Side-chain replacements in a nanobody modelled against a bacterial ACT domain-containing protein

The starting design is a 115-residue nanobody that sits across the strands and adjoining loops of its target, a bacterial ACT domain-containing protein. All structures and binding changes here come from a computational model, and none is measured.

Target sequence: MIAHHLSIFAENKPGRLDHITEMLSEARINIRAIKISDLGEFGVIKTLVDDPDRAYQTLKEAHVSVSKKAIVAVIVDDTPGGLHTALKILTQQDINVEDSYGFVMNNQGILVIEVENVASVNELLKSSGLRLLSKEEIYAL

Starting nanobody: QLQLVESGGGLVQAGGSMRLSCAASRNIDIPAMGWHRQAPGKQRELVAKIFEGKPDYADSVKGRFTISRDNTKNTVYLQMNSLKVEDTAVYYCAAWTISSTLAYWGQGTQVTVSS

A model of the two together, with the target as the first chain:
Amino acid sequence: MIAHHLSIFAENKPGRLDHITEMLSEARINIRAIKISDLGEFGVIKTLVDDPDRAYQTLKEAHVSVSKKAIVAVIVDDTPGGLHTALKILTQQDINVEDSYGFVMNNQGILVIEVENVASVNELLKSSGLRLLSKEEIYAL
Amino acid sequence: QLQLVESGGGLVQAGGSMRLSCAASRNIDIPAMGWHRQAPGKQRELVAKIFEGKPDYADSVKGRFTISRDNTKNTVYLQMNSLKVEDTAVYYCAAWTISSTLAYWGQGTQVTVSS
């Protein structure tokens, strides 16, 4: 129903990312996408994985500061202007995007969006003609 | 969307003590909080931060300042002892949320240490 990615909070120290990805690898969690934001003393790692509930539990048991955050995934044309067209619709619908990242997979552009009210945003974006990935499709990327 | 409300500050004589506090406006997951300061004509600098119950201090304040936190209220405190004139600055509360792409800052509170 609602798709999630992980938000991981860590001090900016050498080896922290290695440690986090090692834990996910040992739990046999596939990482589909990763975004790292540097906040000076700390950093936030956003990661799209194939099994967010199991990944969350693995990291939580290891006492890593982690949260599941609801997302929407929009298919964008992998051509000049494709991303802009999708972002224009988000702006026109006055959707507050808390964070986003994009990547290409299976010859498709994919824009992942953190939003507060996922169910209503999903319906609004579908009615605006945007193509969305289902929860199952997002995790199977 | 997250607001930090600072209290404390003011004028104190050198050698004196002062306590600052800062409360987050929402009860959300804030894994780290801290204090920065900016003296006249200088850049903002870290004073103290606290993450997972572990304090960390700038060298200039070690042994004189103590940071602490009430996790049930998302409130951070800075106890400042043995104050020096060079501690005169605007002190800013900082908070880092688990999903934020930016640190949140308070409006700042003036601390003035007179000789």
């Amino acid at each position: 129903m609602i798709a999630h990615h992980l938000s991981i909070f860590a001090e900016n120290k050498p080896g922290r990312l290695d440690h986090i990805t090692e834990m996910l690898s040992e739990a046999r969690i596939n990482i589909r996408a990763i975004k790292i934001s540097d906040l000076g003393e700390f950093g936030v790692i956003k990661t799209l994985v194939d099994d967010p509930d199991r990944a969350y539990q693995t990291l939580k048991e290891a006492h890593v500061s982690v949260s599941k955050k609801a997302i929407v995934a929009v298919i964008v044309d992998d051509t000049p202007g494709g991303l802009h067209t999708a972002l224009k619709i988000l702006t026109q619908q006055d959707i507050n995007v808390e964070d986003s990242y994009g990547f290409v997979m299976n010859n498709q552009g994919i824009l992942v969006i953190e939003v507060e009210n996922v169910a209503s945003v999903n319906e609004l974006l579908k009615s605006s003609g945007l193509r969305l990935l289902s929860k199952e499709e997002i995790y199977a990327l | 969307q997250l607001q930090l409300v600072e209290s404390g500050g003011g004028l104190v004589q050198a050698g004196g003590s002062m306590r600052l506090s800062c409360a987050a406006s929402r009860n959300i997951d804030i894994p780290a909080m801290g204090w920065h300061r900016q003296a006249p004509g200088k850049q903002r600098e870290l004073v103290a931060k606290i993450f997972e119950g572990k304090p960390d201090y700038a060298d200039s304040v070690k042994g004189r300042f103590t940071i602490s936190r009430d996790n049930t209220k998302n409130t951070v405190y800075l106890q400042m002892n043995s104050l020096k004139v060079e501690d005169t600055a605007v002190y800013y509360c900082a908070a880092w949320t688990i999903s934020s792409t930016l640190a949140y800052w308070g409006q700042g509170t003036q601390v003035t240490v007179s000789s």

Numbering runs sequentially along each chain, without an antibody scheme. The binder's Ala32 in CDR1, Phe51 in CDR2 and Trp96 in CDR3 gather around target Phe9 and Phe42. Binder Pro31 and Ile98 also touch target Phe9, while binder Lys49 forms salt bridges with target Glu11 and Glu41. Each mutant is built on and compared with the baseline, meaning the best design up to that point.

With lysine in place of the binder's Ala103, binding is predicted to be better. This CDR3 alanine only grazes target Leu39, whereas lysine reaches target Glu41 and forms a salt bridge. The binder's framework His36 also gains a hydrogen bond to that glutamate, so better pairing of the acid probably explains the gain. Lys103 joins the baseline.

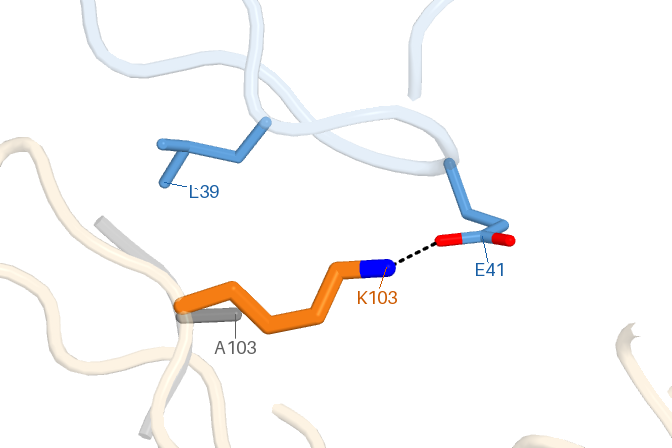
Lysine (orange) in place of Ala103 (gray), with target Leu39 and Glu41 (blue). Only one of the repeated predictions is pictured each time, with dashes for its possible hydrogen bonds; only those that persist from model to model count as bonds in the text.

Assuming the binder acquires isoleucine in place of Thr97, the complex is expected to be less stable. The CDR3 threonine brushes target Phe9 and Val44, and isoleucine keeps no lasting contact. So little is lost that the contacts hardly explain the result. Thr97 stays.

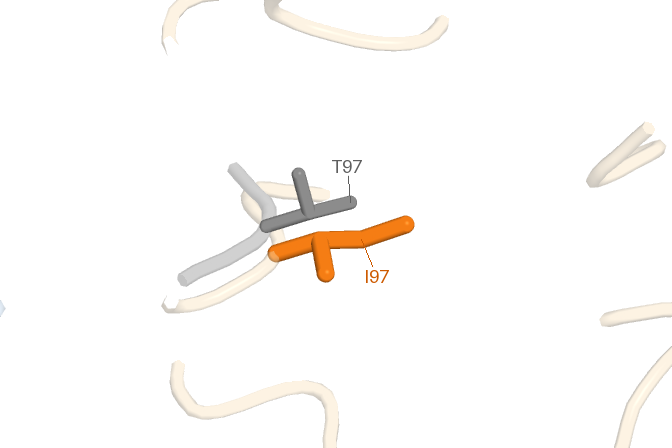
Isoleucine in place of Thr97, with no target residue near enough to draw.

Next come tyrosines in place of both Ala32 and Ser99, and the predicted verdict is a large loss. In the baseline, Ala32 rests against target Phe9 and Phe42, and Ser99 in CDR3 against target Lys69. The mutant cannot be placed reliably on the target. A large ring at 32 could crowd the two phenylalanines, but either tyrosine might be responsible, and neither is kept.

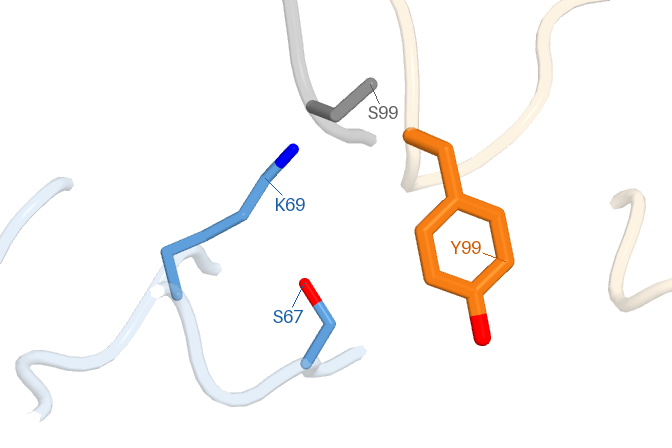
Tyrosine in place of Ser99, with target Ser67 and Lys69.

If threonine is put in place of Leu102, modelled binding is better. Both side chains only skim target Leu39 from this CDR3 position, so the contacts offer no clear reason for preferring the smaller, more polar one. Thr102 is carried forward.

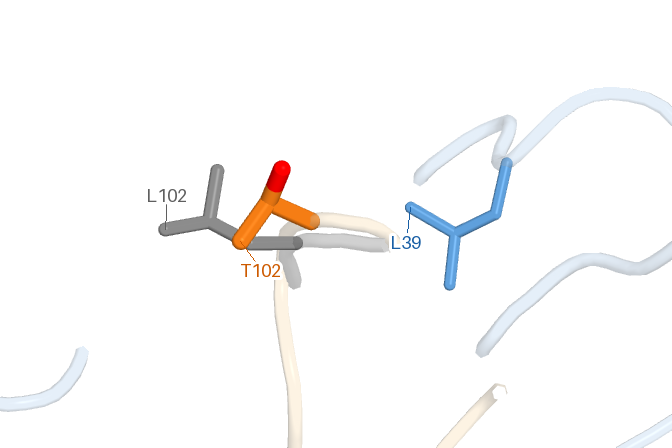
Threonine in place of Leu102, beside target Leu39.

Given aspartate in place of Lys49, the complex is predicted to be about as stable as before. The CDR2 lysine pairs with target Glu11 and lies against target Glu41 and Phe42, while aspartate retains only the phenylalanine contact. Tolerance of a charge reversal suggests that this salt bridge contributes little overall, perhaps because pairing charges means stripping water from them. The baseline keeps Lys49.

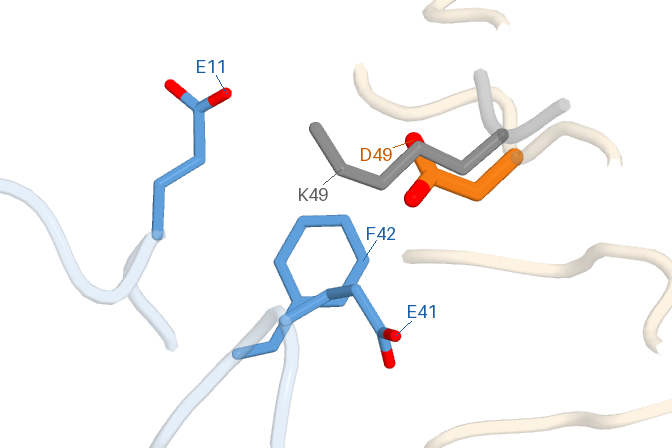
Aspartate in place of Lys49, with target Glu11, Glu41 and Phe42.

For methionine in place of Trp96 together with glycine in place of Ser99, the computed verdict is a heavy loss. Trp96 spans target Phe9, Leu39, Glu41 and Phe42 and hydrogen bonds to the backbone of that leucine. Ser99 touches target Lys69 and makes a backbone hydrogen bond with target Lys46. No trustworthy binding arrangement emerges for the mutant. Losing the broad indole ring and loosening the loop with glycine could both contribute, and the pair is dropped.

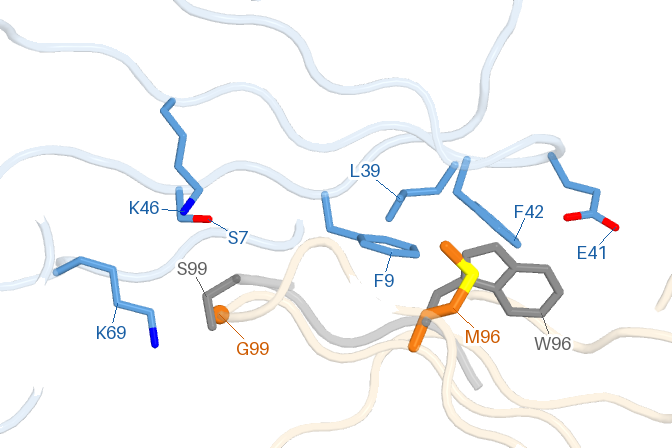
Methionine in place of Trp96 and glycine in place of Ser99, with target residues including Phe9, Leu39, Phe42 and Lys46.

With aspartate in place of Ile98, predicted binding is comparable. Isoleucine in CDR3 lies along target Phe9, Ser65, Val66 and Ser67. Aspartate gives up that packing, keeps the backbone hydrogen bond to target Ser7, and adds another to target Lys46, plus a hydrogen bond to target Ser67 and a salt bridge to target Lys69. Binder Ser99 loses its contacts with both lysines, while binder Phe51 picks up target Ser65. Gains and losses appear to cancel, and Ile98 remains.

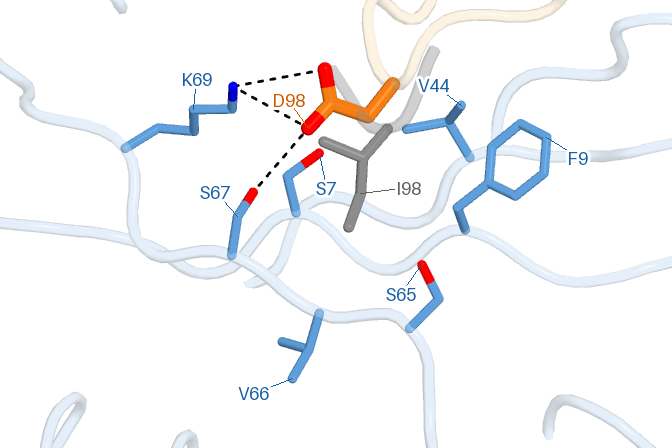
Aspartate in place of Ile98, with target residues including Ser7, Phe9, Ser67 and Lys69.

Assuming tyrosine goes in place of Thr101, the modelled complex is far less stable. This CDR3 threonine sits against target Asp99, but tyrosine makes only glancing contact with target Leu39 and Glu98. Binder Ser99 lets go of target Lys46 and Lys69, and binder Ile98 shifts its packing from target Ser65 to Ser7. The ring seems too bulky to fit without disturbing the loop, and it is not kept.

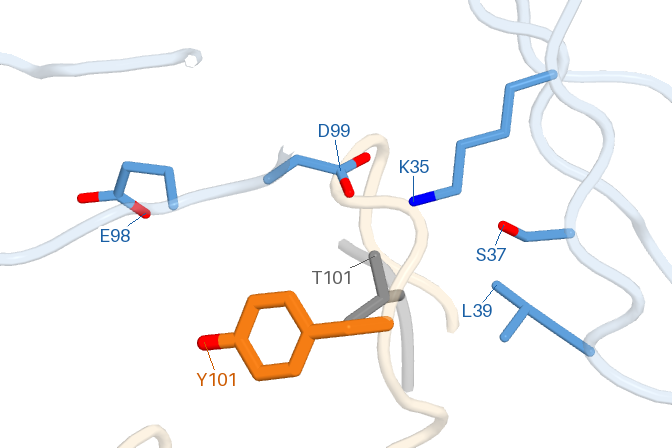
Tyrosine in place of Thr101, with target residues including Leu39, Glu98 and Asp99.

Histidine in place of Pro31 comes out as a predicted loss. It preserves this CDR1 position's contact with target Phe9 and even adds a hydrogen bond to target Ser65. However, binder Ile98 trades target Ser65 for Ser7, and binder Ser99 leaves target Lys69. The new bond may not repay those shifts or the loss of proline's rigidity. Pro31 stays.

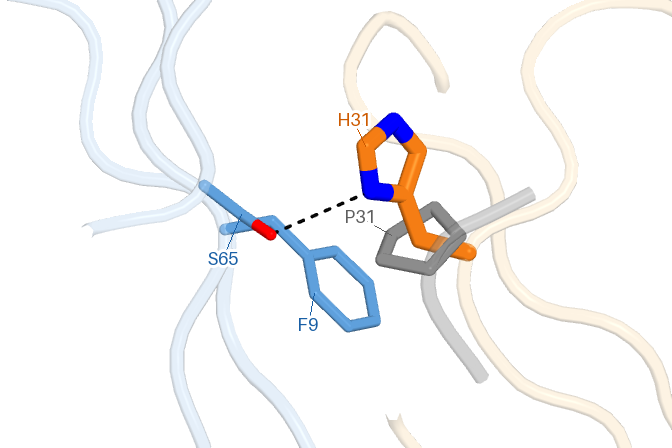
Histidine in place of Pro31, with target Phe9 and Ser65.

If alanine is put in place of Thr101, binding is expected to improve. The position's contact moves from target Asp99 to Val44, a natural partner for a methyl group. Binder Trp96 gains a hydrogen bond to target Glu41. Binder Ile98 now leans on target Ser7 and Ile8, losing its backbone bond to that serine and its packing against target Ser65 and Ser67. Taken with the tyrosine result, this suggests that a small side chain suits position 101. Ala101 enters the baseline.

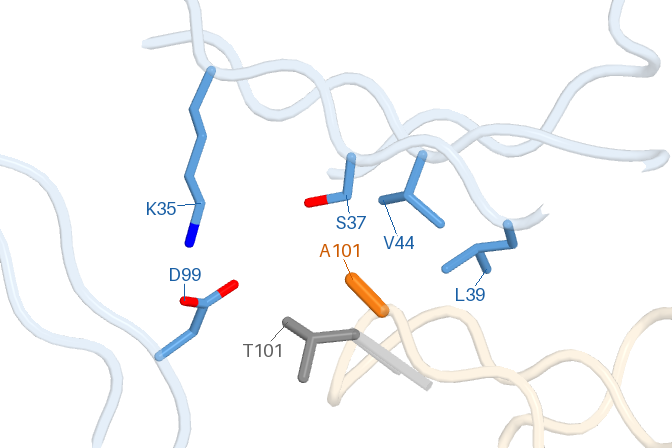
Alanine in place of Thr101, with target residues including Val44 and Asp99.

Should the binder acquire alanine in place of Pro31 and leucine in place of Ile98, the complex is predicted to be much less stable. Both positions still touch target Phe9, and leucine exchanges packing on target Ser7 and Ile8 for a backbone bond to that serine and contact with target Ser65. Binder Trp96 loses its hydrogen bond to target Glu41, and binder Lys103 its contact with target Leu39. These modest shifts do not fully explain so large a drop, and neither replacement is retained.

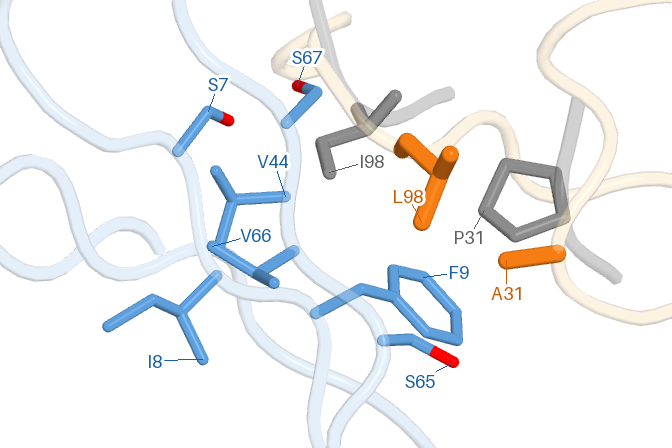
Alanine in place of Pro31 and leucine in place of Ile98, with target residues including Ser7, Ile8, Phe9 and Ser65.

For isoleucine in place of Phe51, the computed verdict is a loss. The CDR2 ring covers target Phe9, Glu11, Phe42 and Ser65, whereas isoleucine reaches only the phenylalanines. Binder Lys49 gains packing on target Glu11 and binder Glu52 bonds to target Ser65, but Trp96 loses its hydrogen bond to target Glu41. The ring's breadth apparently matters beyond simple hydrophobicity, and Phe51 stays.

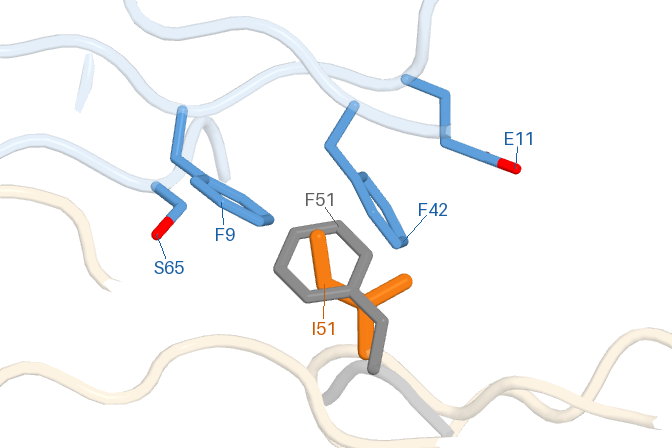
Isoleucine in place of Phe51, with target Phe9, Glu11, Phe42 and Ser65.

With glutamine in place of Trp96, predicted binding is far poorer. Glutamine touches only target Phe9, giving up the packing on target Leu39, Glu41 and Phe42 along with tryptophan's hydrogen bonds. Framework His36 and Leu46 of the binder also lose target Glu41, and binder Lys49 switches its salt bridge there from target Glu11. New bonds from binder Glu52 and Ile98 to target Ser65 and Ser7, respectively, evidently fail to compensate. This single replacement points to Trp96 as an anchor, and the baseline keeps it.

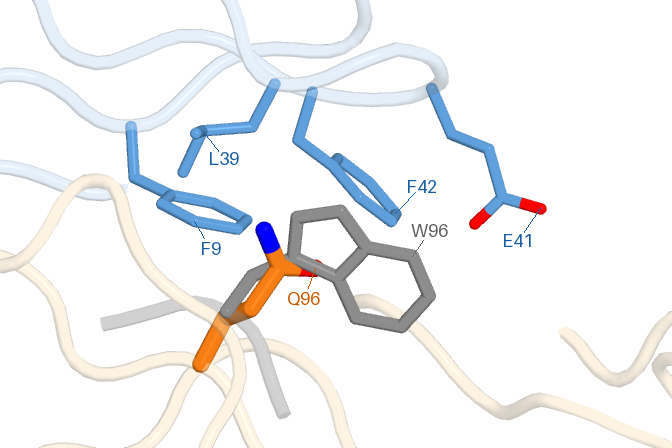
Glutamine in place of Trp96, with target Phe9, Leu39, Glu41 and Phe42.

Assuming CDR3 takes leucine in place of Ser100 and valine in place of Ala101, the complex is expected to be far less stable. Serine's faint contact with target Glu98 disappears, and leucine finds no consistent partner. Valine still meets target Val44, but binder Ser99 loses its backbone bond to target Lys46. Extra bulk at either position may displace the loop. Both are discarded.

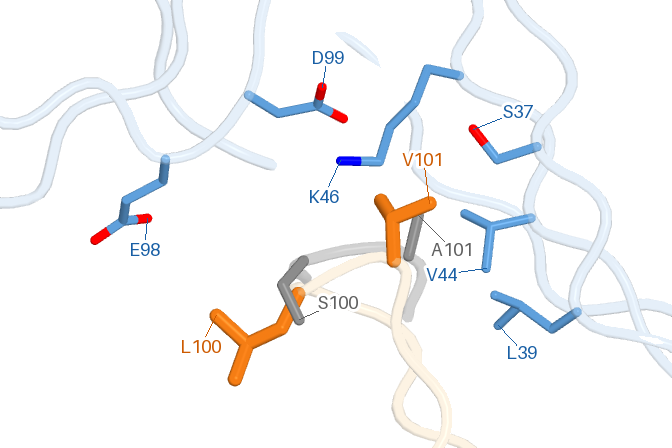
Leucine in place of Ser100 and valine in place of Ala101, with target residues including Val44, Lys46 and Glu98.

Aspartate in place of Ala101, combined with proline in place of Lys103, gives a large predicted loss. Aspartate abandons target Val44 and brings its negative charge close to target Asp99. Proline still touches target Leu39 but cannot form lysine's salt bridge with target Glu41. Hydrogen bonds from binder Trp96 to target Glu41 and from binder Ser99 to target Lys46 also go, although Ile98 regains its backbone bond to target Ser7. Both charge changes look unfavorable, but their shares cannot be separated. The baseline is unchanged.

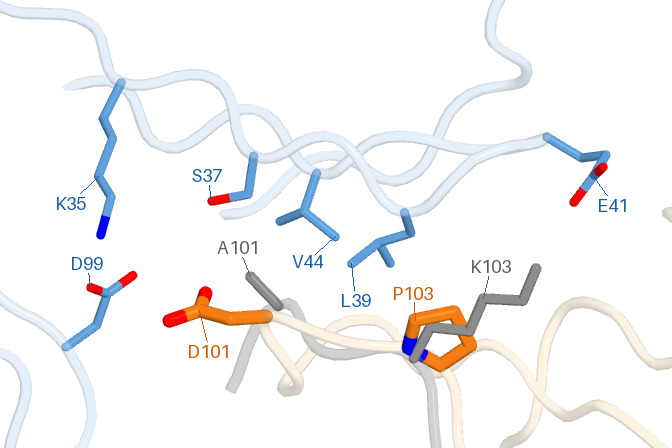
Aspartate in place of Ala101 and proline in place of Lys103, with target residues including Leu39, Glu41, Val44 and Asp99.

If lysine is put in place of Asp29, modelled binding is poorer. Neither residue at this CDR1 position holds a persistent contact with the target, so contacts do not explain it. A longer-range charge effect is possible, and Asp29 is retained.

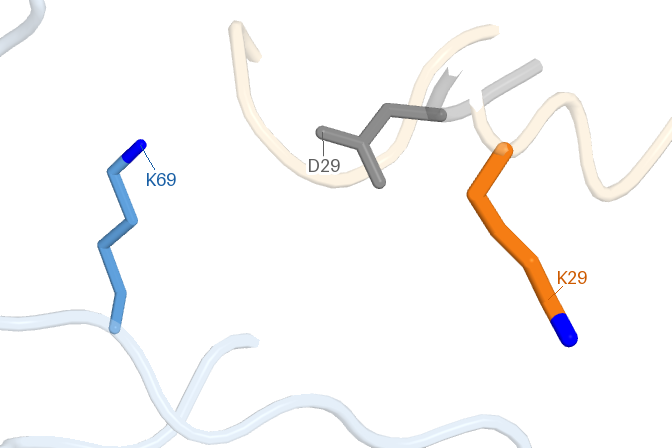
Lysine in place of Asp29, with target Lys69.

Given leucine in place of Ala32 and glutamate in place of Asp56, the complex is predicted to be much less stable. In the baseline, Ala32 nestles against target Phe9 and Phe42, and Asp56 in CDR2 lies near the like-charged target Glu11. The mutant's position on the target is too uncertain to read contacts from. As with tyrosine, crowding at 32 is plausible, but again a second replacement clouds the cause. Neither is carried forward.

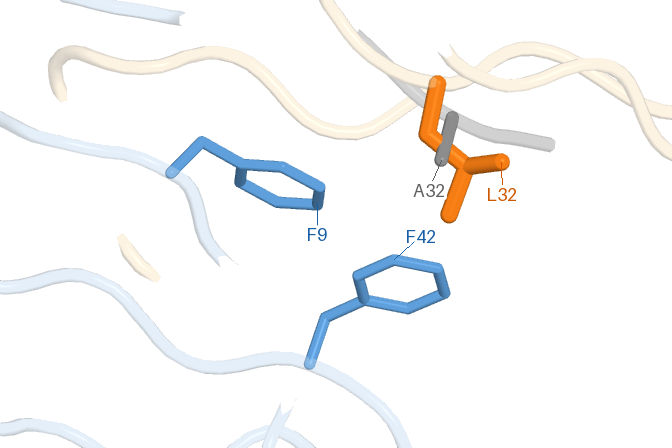
Leucine in place of Ala32, with target Phe9 and Phe42.

For phenylalanine in place of Ile98 with arginine in place of Thr102, the computed verdict is a gain. Where isoleucine touches target Ser7, Ile8 and Phe9, phenylalanine spreads over target Ser7, Phe9, Ser65, Val66, Ser67 and Lys69, with backbone bonds to target Ser7 and Lys46. Arginine exchanges threonine's slight contact with target Leu39 for a salt bridge to target Glu98.

The surrounding loop resettles too. Binder Ser99 bonds to target Asp99 instead of Lys46, and binder Ser100 bonds to target Lys35 and takes over contact with target Val44 from Ala101. Trp96 loses its hydrogen bond to target Glu41. Broader packing and the new charge pair may both help, though neither is tested alone, and both replacements are kept.

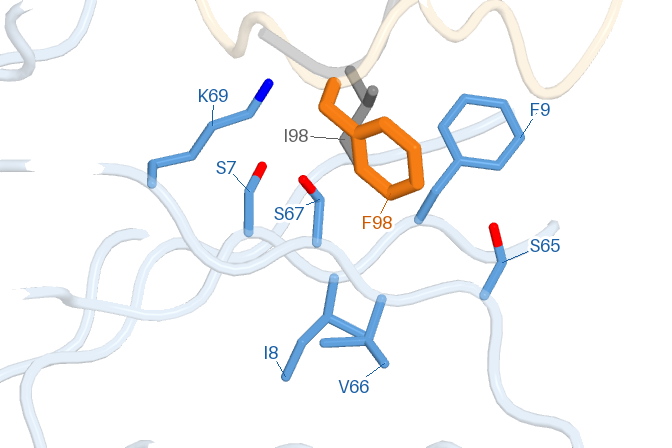
Phenylalanine in place of Ile98, with target residues including Ser7, Phe9, Ser65, Ser67 and Lys69.

That mutant is the best overall. It carries Phe98, Ala101, Arg102 and Lys103, all in CDR3, and is predicted to bind far better than the start, with a confidently modelled interface. In it, binder Ala101 rests against target Glu98, and binder Arg26 forms a salt bridge with target Glu116.

Final nanobody: QLQLVESGGGLVQAGGSMRLSCAASRNIDIPAMGWHRQAPGKQRELVAKIFEGKPDYADSVKGRFTISRDNTKNTVYLQMNSLKVEDTAVYYCAAWTFSSARKYWGQGTQVTVSS

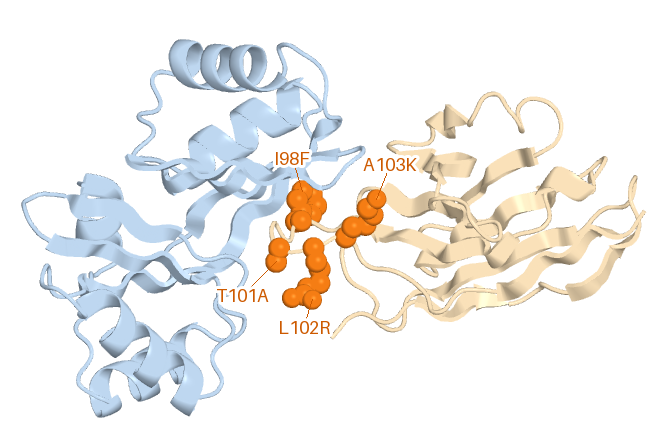
The whole final complex, with the target pale blue, the binder pale orange and side chains that differ from the start as orange spheres.

Against this target, the predictions favor surrounding its Phe9 and Phe42 with broad aromatics at binder positions 51 and 96, beside compact Pro31 and Ala32. Binder position 98 tolerates either packing or polar contacts along the strands, with phenylalanine present in the best combination. Positive side chains at 103 and probably 102 suit target Glu41 and Glu98, respectively, whereas the charge at 49 seems to matter little. Position 101 does best small and uncharged. The predictions argue against shrinking the aromatics at 51 and 96, putting isoleucine at 97 or lysine at 29, and placing a large ring at 101. On the less direct evidence of paired replacements, they also discourage bulk at 32 or 100 and an acid at 101 beside target Asp99.